Our starting design is an 85-residue minibinder whose three helices sit against a largely helical face of an anti-sigma factor antagonist from Spirochaetia. Every structure and outcome here reflects a computed view of that interface, with nothing measured at the bench.

Here is the target: MDSISRNRKGDVDILTVKGNIQHTDSPVFEKELERTLEQGSRLIVLDLTAVQHICSSALGALISVKRRIRRHEGDVRIVTTAGDVLRVLQITLLDRVFLVFDNLDAAVHSYQVRGQGHETP

And here is the starting binder: SSNLSKEERAEIMKEYRARFAKEFLDVFYSKDDEKTAIKKLLAFSKKMKAEVKKLLKINPKSEALIILYNFLIDFIKSLEEKLAQ

Modelled complex:
């Protein structure tokens, strides 16, 4: 994992990850997600378009963070394109837990239409 | 049955994913504390791994099942490590 950077558009916090998220990266990745929650962020976009691989422990951290932020009417939404990350999300059915988008603008703008029931099938 | 058509295998996989999704979402949306949620997710993941292993005996060359099986091995290990903390 080469970097995690942060940007903000309105009320949406964008975390951009570059490089693969290996098992050894999971503690740092989890800590950055925790910092985002502790700083009061509620509308998070995780941009994984520059990530080729994500390990299962990092996905576990995402599940934990999503469970916590939901208590505050927040969310974590994922941006990834066709590749290993998207395939793992689909095979594990985590695409039923997280809203997944193929571009950053779509994910950011999705918070303007959140009341359309995407989390309650 | 080991003599399933491509369409029958796809339907079994669809039903399996629907069952998995329901059980997973039930754990995910529960109000359990973190440790209890991890224990439930661990128990479910072990059950899922056993089911995938059975499906792999029928279709050992399924890339999707191989990926899911390997993911579950690592995921179970990571959940067990969190419980040991």
């Amino acid at each position: 994992m080469d970097s995690i950077s942060r940007n903000r558009k309105g009320d949406v916090d964008i975390l951009t990850v570059k490089g693969n998220i290996q098992h050894t990266d999971s503690p740092v990745f989890e800590k950055e997600l925790e910092r985002t929650l502790e700083q009061g962020s509620r509308l998070i976009v995780l941009d994984l378009t520059a990530v080729q691989h994500i390990c299962s422990s990092a996905l576990g951290a995402l599940i934990s963070v999503k469970r916590r932020i939901r208590r505050h009417e927040g969310d974590v939404r994922i941006v990834t394109t066709a590749g290993d990350v998207l395939r793992v999300l689909q095979i594990t059915l985590l695409d039923r837990v997280f809203l997944v988008f193929d571009n950053l603008d779509a994910a950011v703008h999705s918070y303007q239409v959140r009341g359309q029931g995407h989390e309650t099938p | 049955s080991s003599n399933l058509s491509k369409e029958e295998r796809a339907e079994i996989m669809k039903e399996y994913r629907a069952r998995f999704a329901k059980e997973f979402l039930d754990v995910f949306y529960s109000k359990d504390d973190e440790k209890t949620a991890i224990k439930k997710l661990l128990a479910f993941s072990k059950k899922m791994k056993a089911e995938v292993k059975k499906l792999l005996k029928i279709n050992p060359k399924s890339e999707a099942l191989i990926i899911l099986y390997n993911f579950l091995i690592d995921f179970i290990k990571s959940l067990e490590e969190k419980l040991a903390q």

The binder's first helix lays Phe24 and Phe28 against target Ile63 and Val97. The following loop and second helix gather around target Arg67, while the third helix runs from target Arg87 and Ile91 across to Ser56. We compare each trial with its parent, the best design so far.

We begin with R17K, E34L and F75G, one replacement in each helix. Arg17 hydrogen-bonds to the backbone of target Gln90, Glu34 engages target Ser64 and Arg67, and Phe75 rests on target Ser56. Predicted affinity is far lower, and no reliable pose emerges. With all three sites disturbed together, we cannot apportion the loss.

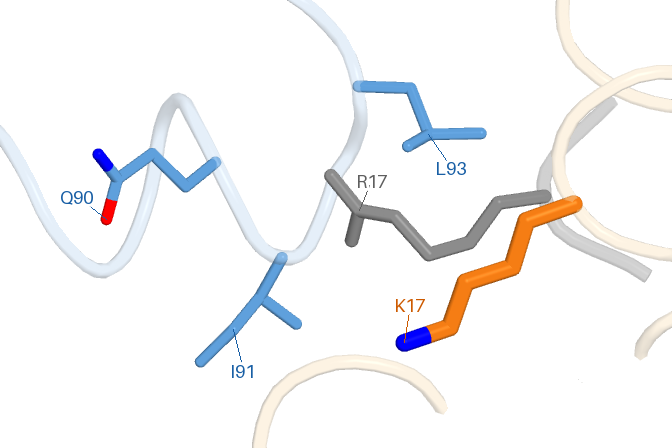
R17K is shown with the old side chain gray, the new one orange, and target Gln90, Ile91 and Leu93 blue. The close-ups each come from a single predicted structure, whose polar contacts are dashed; the text goes by what most predictions agree on, which may be fewer bonds.

Trial 2 combines F20L, F28Q and F71Y. Phe20 grazes target Leu93, Phe28 nestles among target Ile63, Lys66, Arg67, Arg70 and Val97, and Phe71 covers target Ser56, Leu59, Val88 and Thr92. This variant has much lower predicted affinity and cannot be placed convincingly. Burying polar groups in two largely nonpolar patches may be the cost.

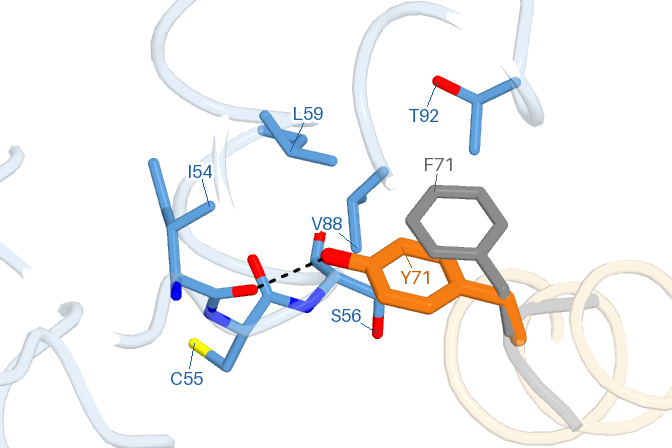
F71Y appears beside target Ser56, Leu59, Val88 and Thr92.

Now take F28N, A64F and I67K. Phe28 fills the patch we just saw, while in the third helix Ala64 brushes target Arg87 and Ile91 and Ile67 leans on both. Predicted affinity is lower. Asn28 retains only target Val97. Lys67 pairs with target Asp84 but sits near the positive Arg87, which loses its salt bridge to binder Glu63. Lost packing and repulsion could both contribute.

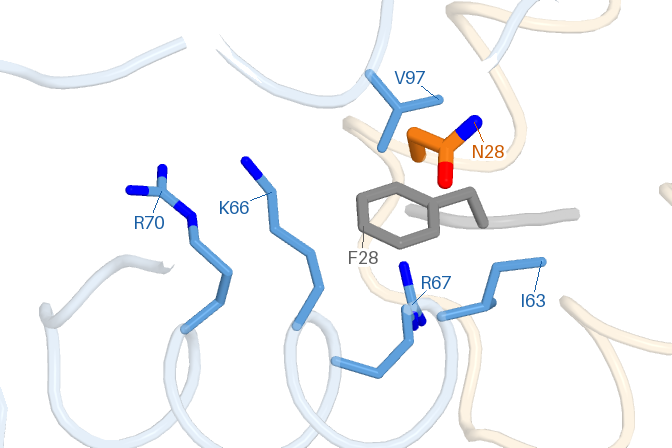
F28N is drawn with target Ile63, Lys66, Arg67, Arg70 and Val97.

Trial 4 makes V27L, at a light contact with target Arg67, and F71V, removing the ring over target Leu59 and Val88. Predicted affinity is about the same. Leu27 gains a backbone hydrogen bond to target Arg67, while Val71 hardly reaches its patch. Either the ring is dispensable or gains elsewhere compensate.

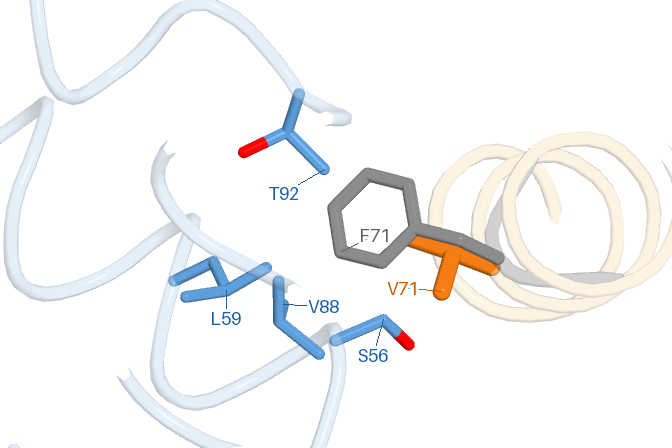
F71V faces target Ser56, Leu59, Val88 and Thr92.

Next come D32H and E34V. Both old residues hold target Arg67, the loop's Asp32 by a backbone hydrogen bond and Glu34 by a salt bridge. The result is far lower predicted affinity, without a dependable pose. Removing both negative charges beside that arginine plausibly leaves it poorly complemented.

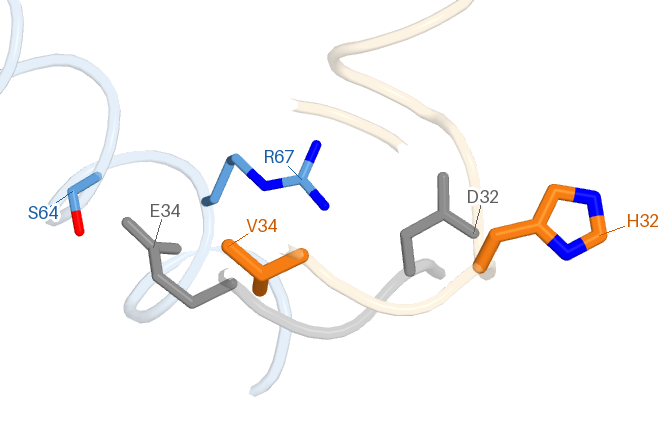
D32H and E34V are shown with target Ser64 and Arg67.

In trial 6, E63G alone removes a third-helix side chain that pairs with target Arg87. Predicted affinity hardly moves. Gly63 makes no lasting contact, suggesting that this salt bridge adds little, as often happens when water competes for the charges.

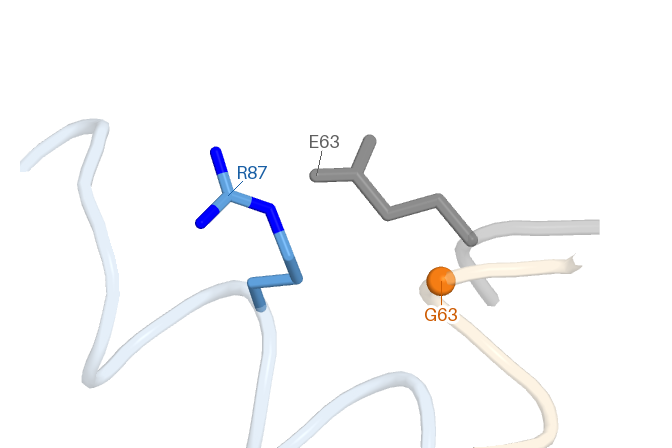
E63G appears beside target Arg87.

Trial 7 is F28D, putting a carboxylate where the ring meets target Ile63, Val97 and their basic neighbours. Predicted affinity is far lower, and the binder has no convincing placement. Here the position is isolated. Despite the surrounding positive charge, the site seems to need nonpolar bulk, perhaps because lysine and arginine also offer long hydrocarbon stems.

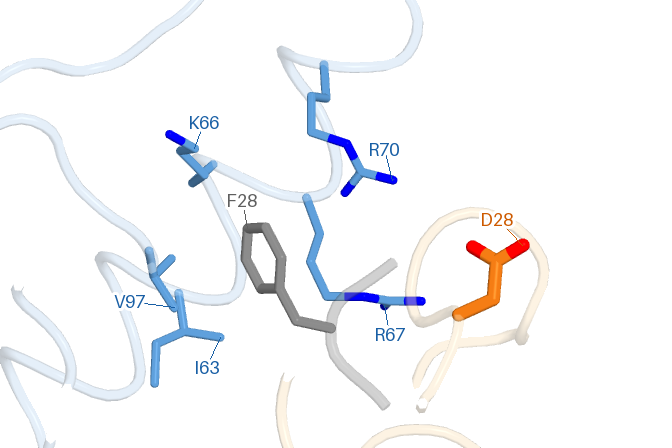
F28D is laid onto the parent's pose among target Ile63, Lys66, Arg67, Arg70 and Val97.

What about F28R with F75L? These replace that same ring and the one on target Ser56. We get much lower predicted affinity and no trustworthy pose. Arg28 would probably be repelled by the target's basic residues, though Leu75 may share responsibility.

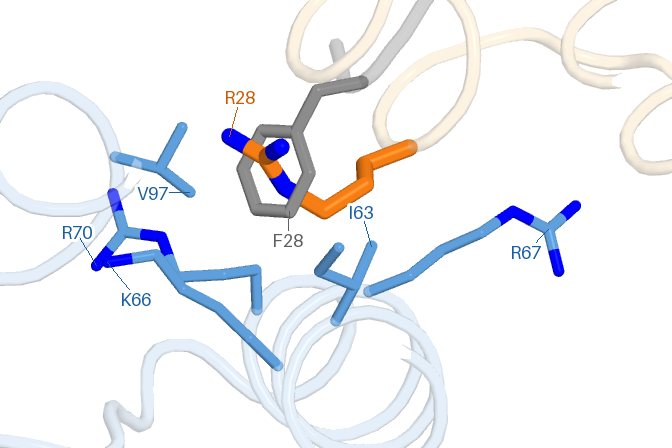
F28R is drawn with target Ile63, Lys66, Arg67, Arg70 and Val97.

Trial 9 brings S30R, E63L and K82L. The loop's Ser30 has a backbone hydrogen bond to target Arg67, while Glu63 and Lys82 form salt bridges with target Arg87 and Glu30, respectively. Predicted affinity is far lower, and the pose is uncertain. Likely contributors are the positive charge introduced beside target Arg67 and the loss of charge pairs along the binder's third helix.

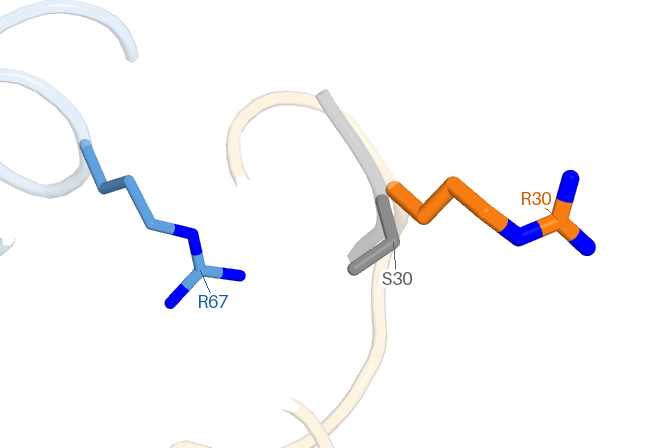
S30R is laid onto the parent's pose beside target Arg67.

Trial 10 is A37F, at a second-helix alanine that only just reaches target Arg67. Predicted affinity is far higher, and this becomes the parent. Phe37 presses against target Ile63 and Arg67, which also support binder Phe28. Elsewhere, binder Phe24 gains target Leu93 and binder Ala21 eases off target Arg96. The ring probably fills space that alanine left empty, extending the nonpolar cluster.

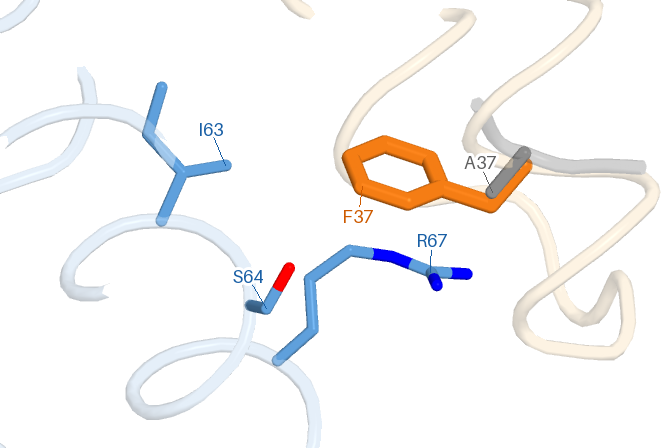
A37F faces target Ile63, Ser64 and Arg67.

On that background come M48Q and A64D. Met48, in the second helix, skims target Leu93, and Ala64 now rests on target Ile91. The pair gives higher predicted affinity, and both are carried forward. Gln48 remains marginal, while Asp64 keeps the packing and adds a salt bridge to target Arg87. Binder Met13 also meets target Ile91. The new charge pair is an appealing explanation, but it is not tested alone.

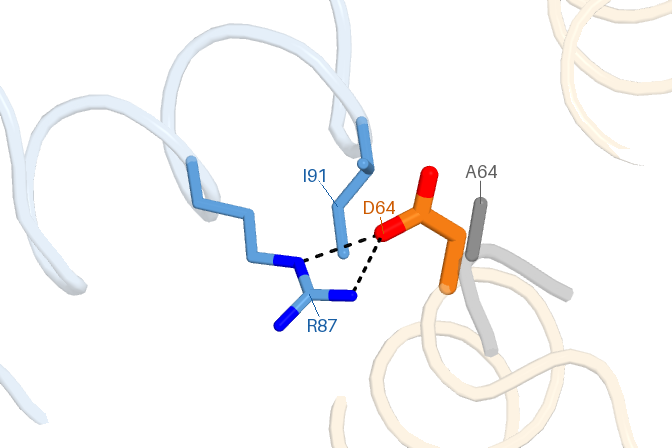
A64D appears with target Arg87 and Ile91.

Trial 12 combines F20N, N59A and D74S. Phe20 lightly touches target Leu93, Asn59 lies in a loop without steady contact, and Asp74 grazes target Ser56. Predicted affinity is higher, so all three join the parent. Asn20 and Ala59 gain no contacts, but Ser74 hydrogen-bonds to target Ser56. Its small hydroxyl may suit this spot, although the other replacements could contribute.

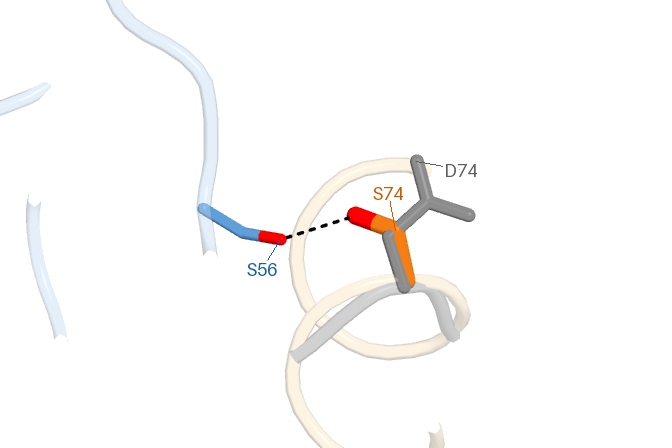
D74S is shown beside target Ser56.

Now consider D64A and F75I. Asp64 pairs with target Arg87, and Phe75 lies over target Ser56 and Gly60. Predicted affinity comes out lower. Ala64 keeps target Ile91 but cannot form the salt bridge, and Ile75 scarcely reaches its partners. Both could matter, since a flat ring may cover the surface over a glycine better than a branched chain does.

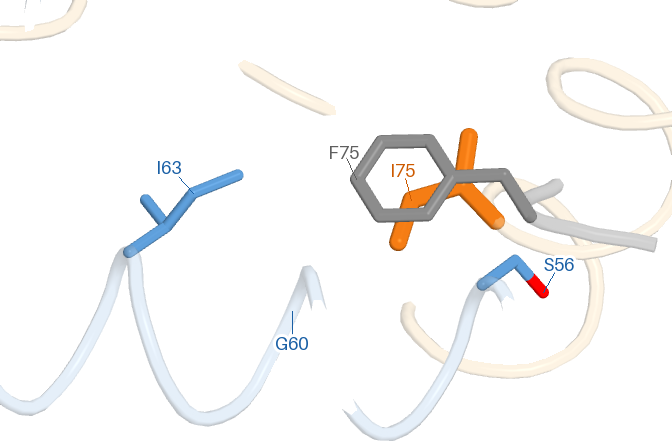
F75I is drawn with target Ser56, Gly60 and Ile63.

Trial 14 pairs A21I with D32E. Ala21, in the first helix, brushes target Leu93 and Arg96, and Asp32 has its backbone bond to target Arg67. Predicted affinity is essentially unchanged. Ile21 sits more snugly against both partners, and Glu32 preserves the bond and the charge. The contacts do not explain why the extra packing brings nothing.

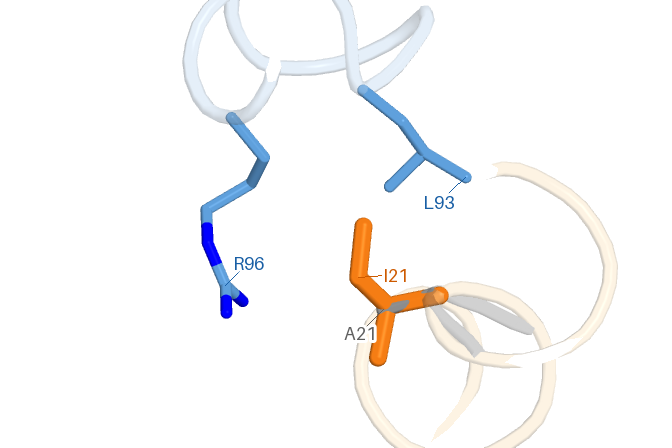
A21I faces target Leu93 and Arg96.

With E63Q and S74Y, we replace a salt-bridge partner of target Arg87 and a hydrogen-bond partner of target Ser56. Predicted affinity stays level, although both new residues make only glancing contact. Binder Asp64 may be enough for the arginine, and we should hesitate to credit trial 12 to the serine's hydrogen bond.

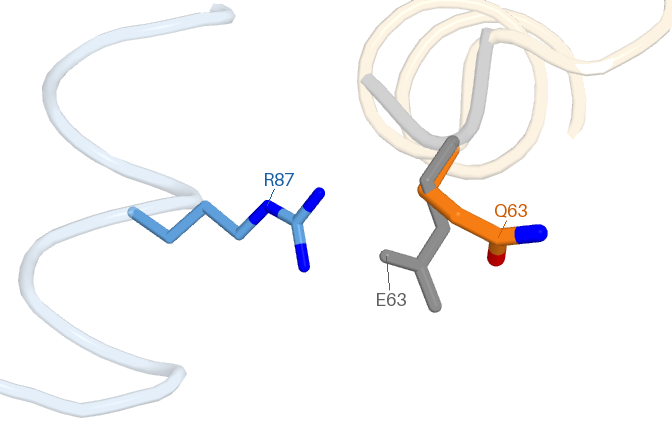
E63Q appears beside target Arg87.

Trial 16 makes L25Y, V27E and F75S. Leu25 leans on target Arg96, Val27 has no regular partner, and Phe75 covers target Ser56 and Gly60. Lower predicted affinity follows. Tyr25 and Glu27 only skim the target. Ser75 keeps the backbone hydrogen bond but loses the packing, and binder Ser74 and Ser78 let go of target Ser56 and Ser57. The ring may help seat this whole stretch.

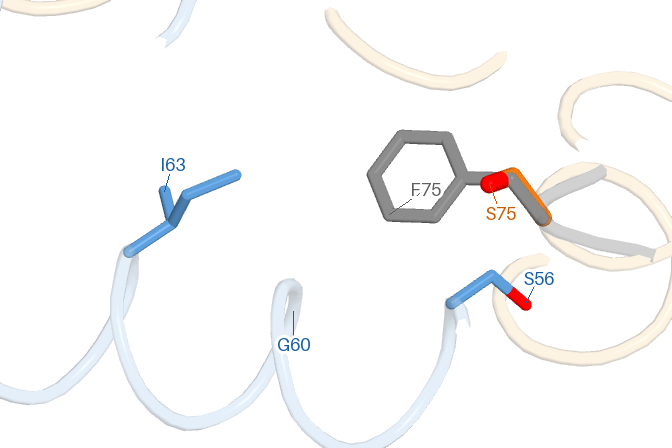
F75S is shown with target Ser56, Gly60 and Ile63.

Y29H, in trial 17, changes a ring at the end of the first helix that rests on target Arg70. We see no real shift in predicted affinity. His29 hydrogen-bonds to the same arginine, apparently an even trade for the packing.

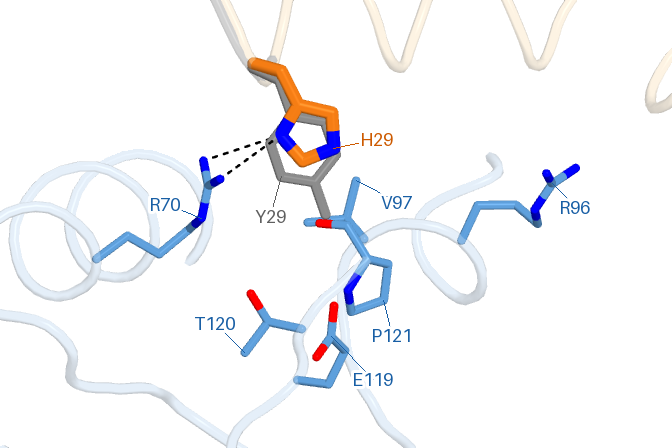
Y29H is drawn with target residues including Arg70, Arg96 and Val97.

Trial 18 combines F28I and E34T. Phe28 occupies its broad patch, while Glu34 in this parent only hydrogen-bonds to target Ser64. Predicted affinity is comparable to the parent's. Thr34 loses contact, but Ile28 keeps target Ile63 and Val97 and the backbone bond to Arg67, while binder Tyr29 and Ser30 gain contacts. A smaller nonpolar residue seems sufficient at position 28, at least with binder Phe37 alongside.

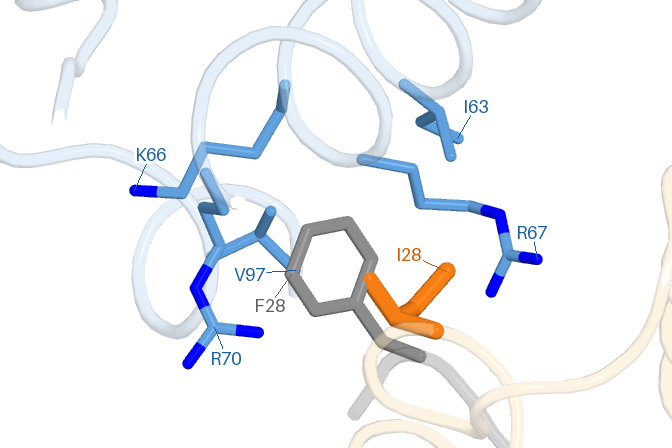
F28I appears among target Ile63, Lys66, Arg67, Arg70 and Val97.

Trial 19 introduces A21E and K35E. Ala21 lies at the fringe of target Leu93 and Arg96, and Lys35, in the second helix, has no steady partner. Predicted affinity remains much the same. Glu21 forms a salt bridge with target Arg96, and Glu35 stays unengaged. The cost of shedding water may cancel the new attraction.

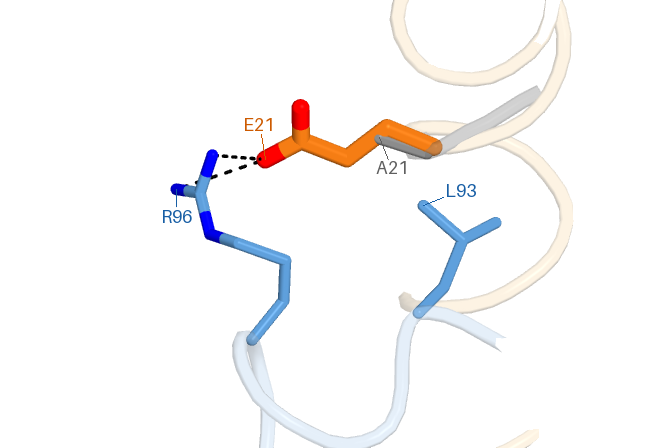
A21E is shown beside target Leu93 and Arg96.

The best design overall is therefore the one from trial 12, carrying F20N, A37F, M48Q, N59A, A64D and D74S. Its interface is confidently modelled, and its predicted affinity is far higher than the starting design's.

Here is its sequence: SSNLSKEERAEIMKEYRARNAKEFLDVFYSKDDEKTFIKKLLAFSKKQKAEVKKLLKIAPKSEDLIILYNFLISFIKSLEEKLAQ

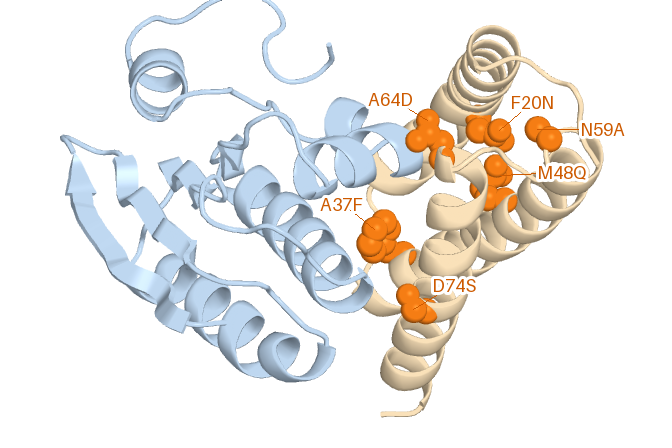
The whole final complex shows the target pale blue and the binder pale orange, with side chains that differ from the start as orange spheres.

So what does this target want? The predictions most clearly favor nonpolar bulk around target Ile63, Arg67 and Val97, supplied by binder Phe37 and a hydrophobic residue at 28, with the unvaried Phe24 alongside. On evidence from combined replacements, they also favor binder Phe75 over target Ser56 and Gly60, an aspartate at binder 64 facing target Arg87, and at least one acid at binder 32 or 34. Binder positions 21, 29, 63 and 74 look more forgiving, and an added contact need not raise predicted affinity. The things to avoid in the binder, by these predictions, are a polar or charged residue at 28, losing the ring at 75, and probably any positive charge beside target Arg67.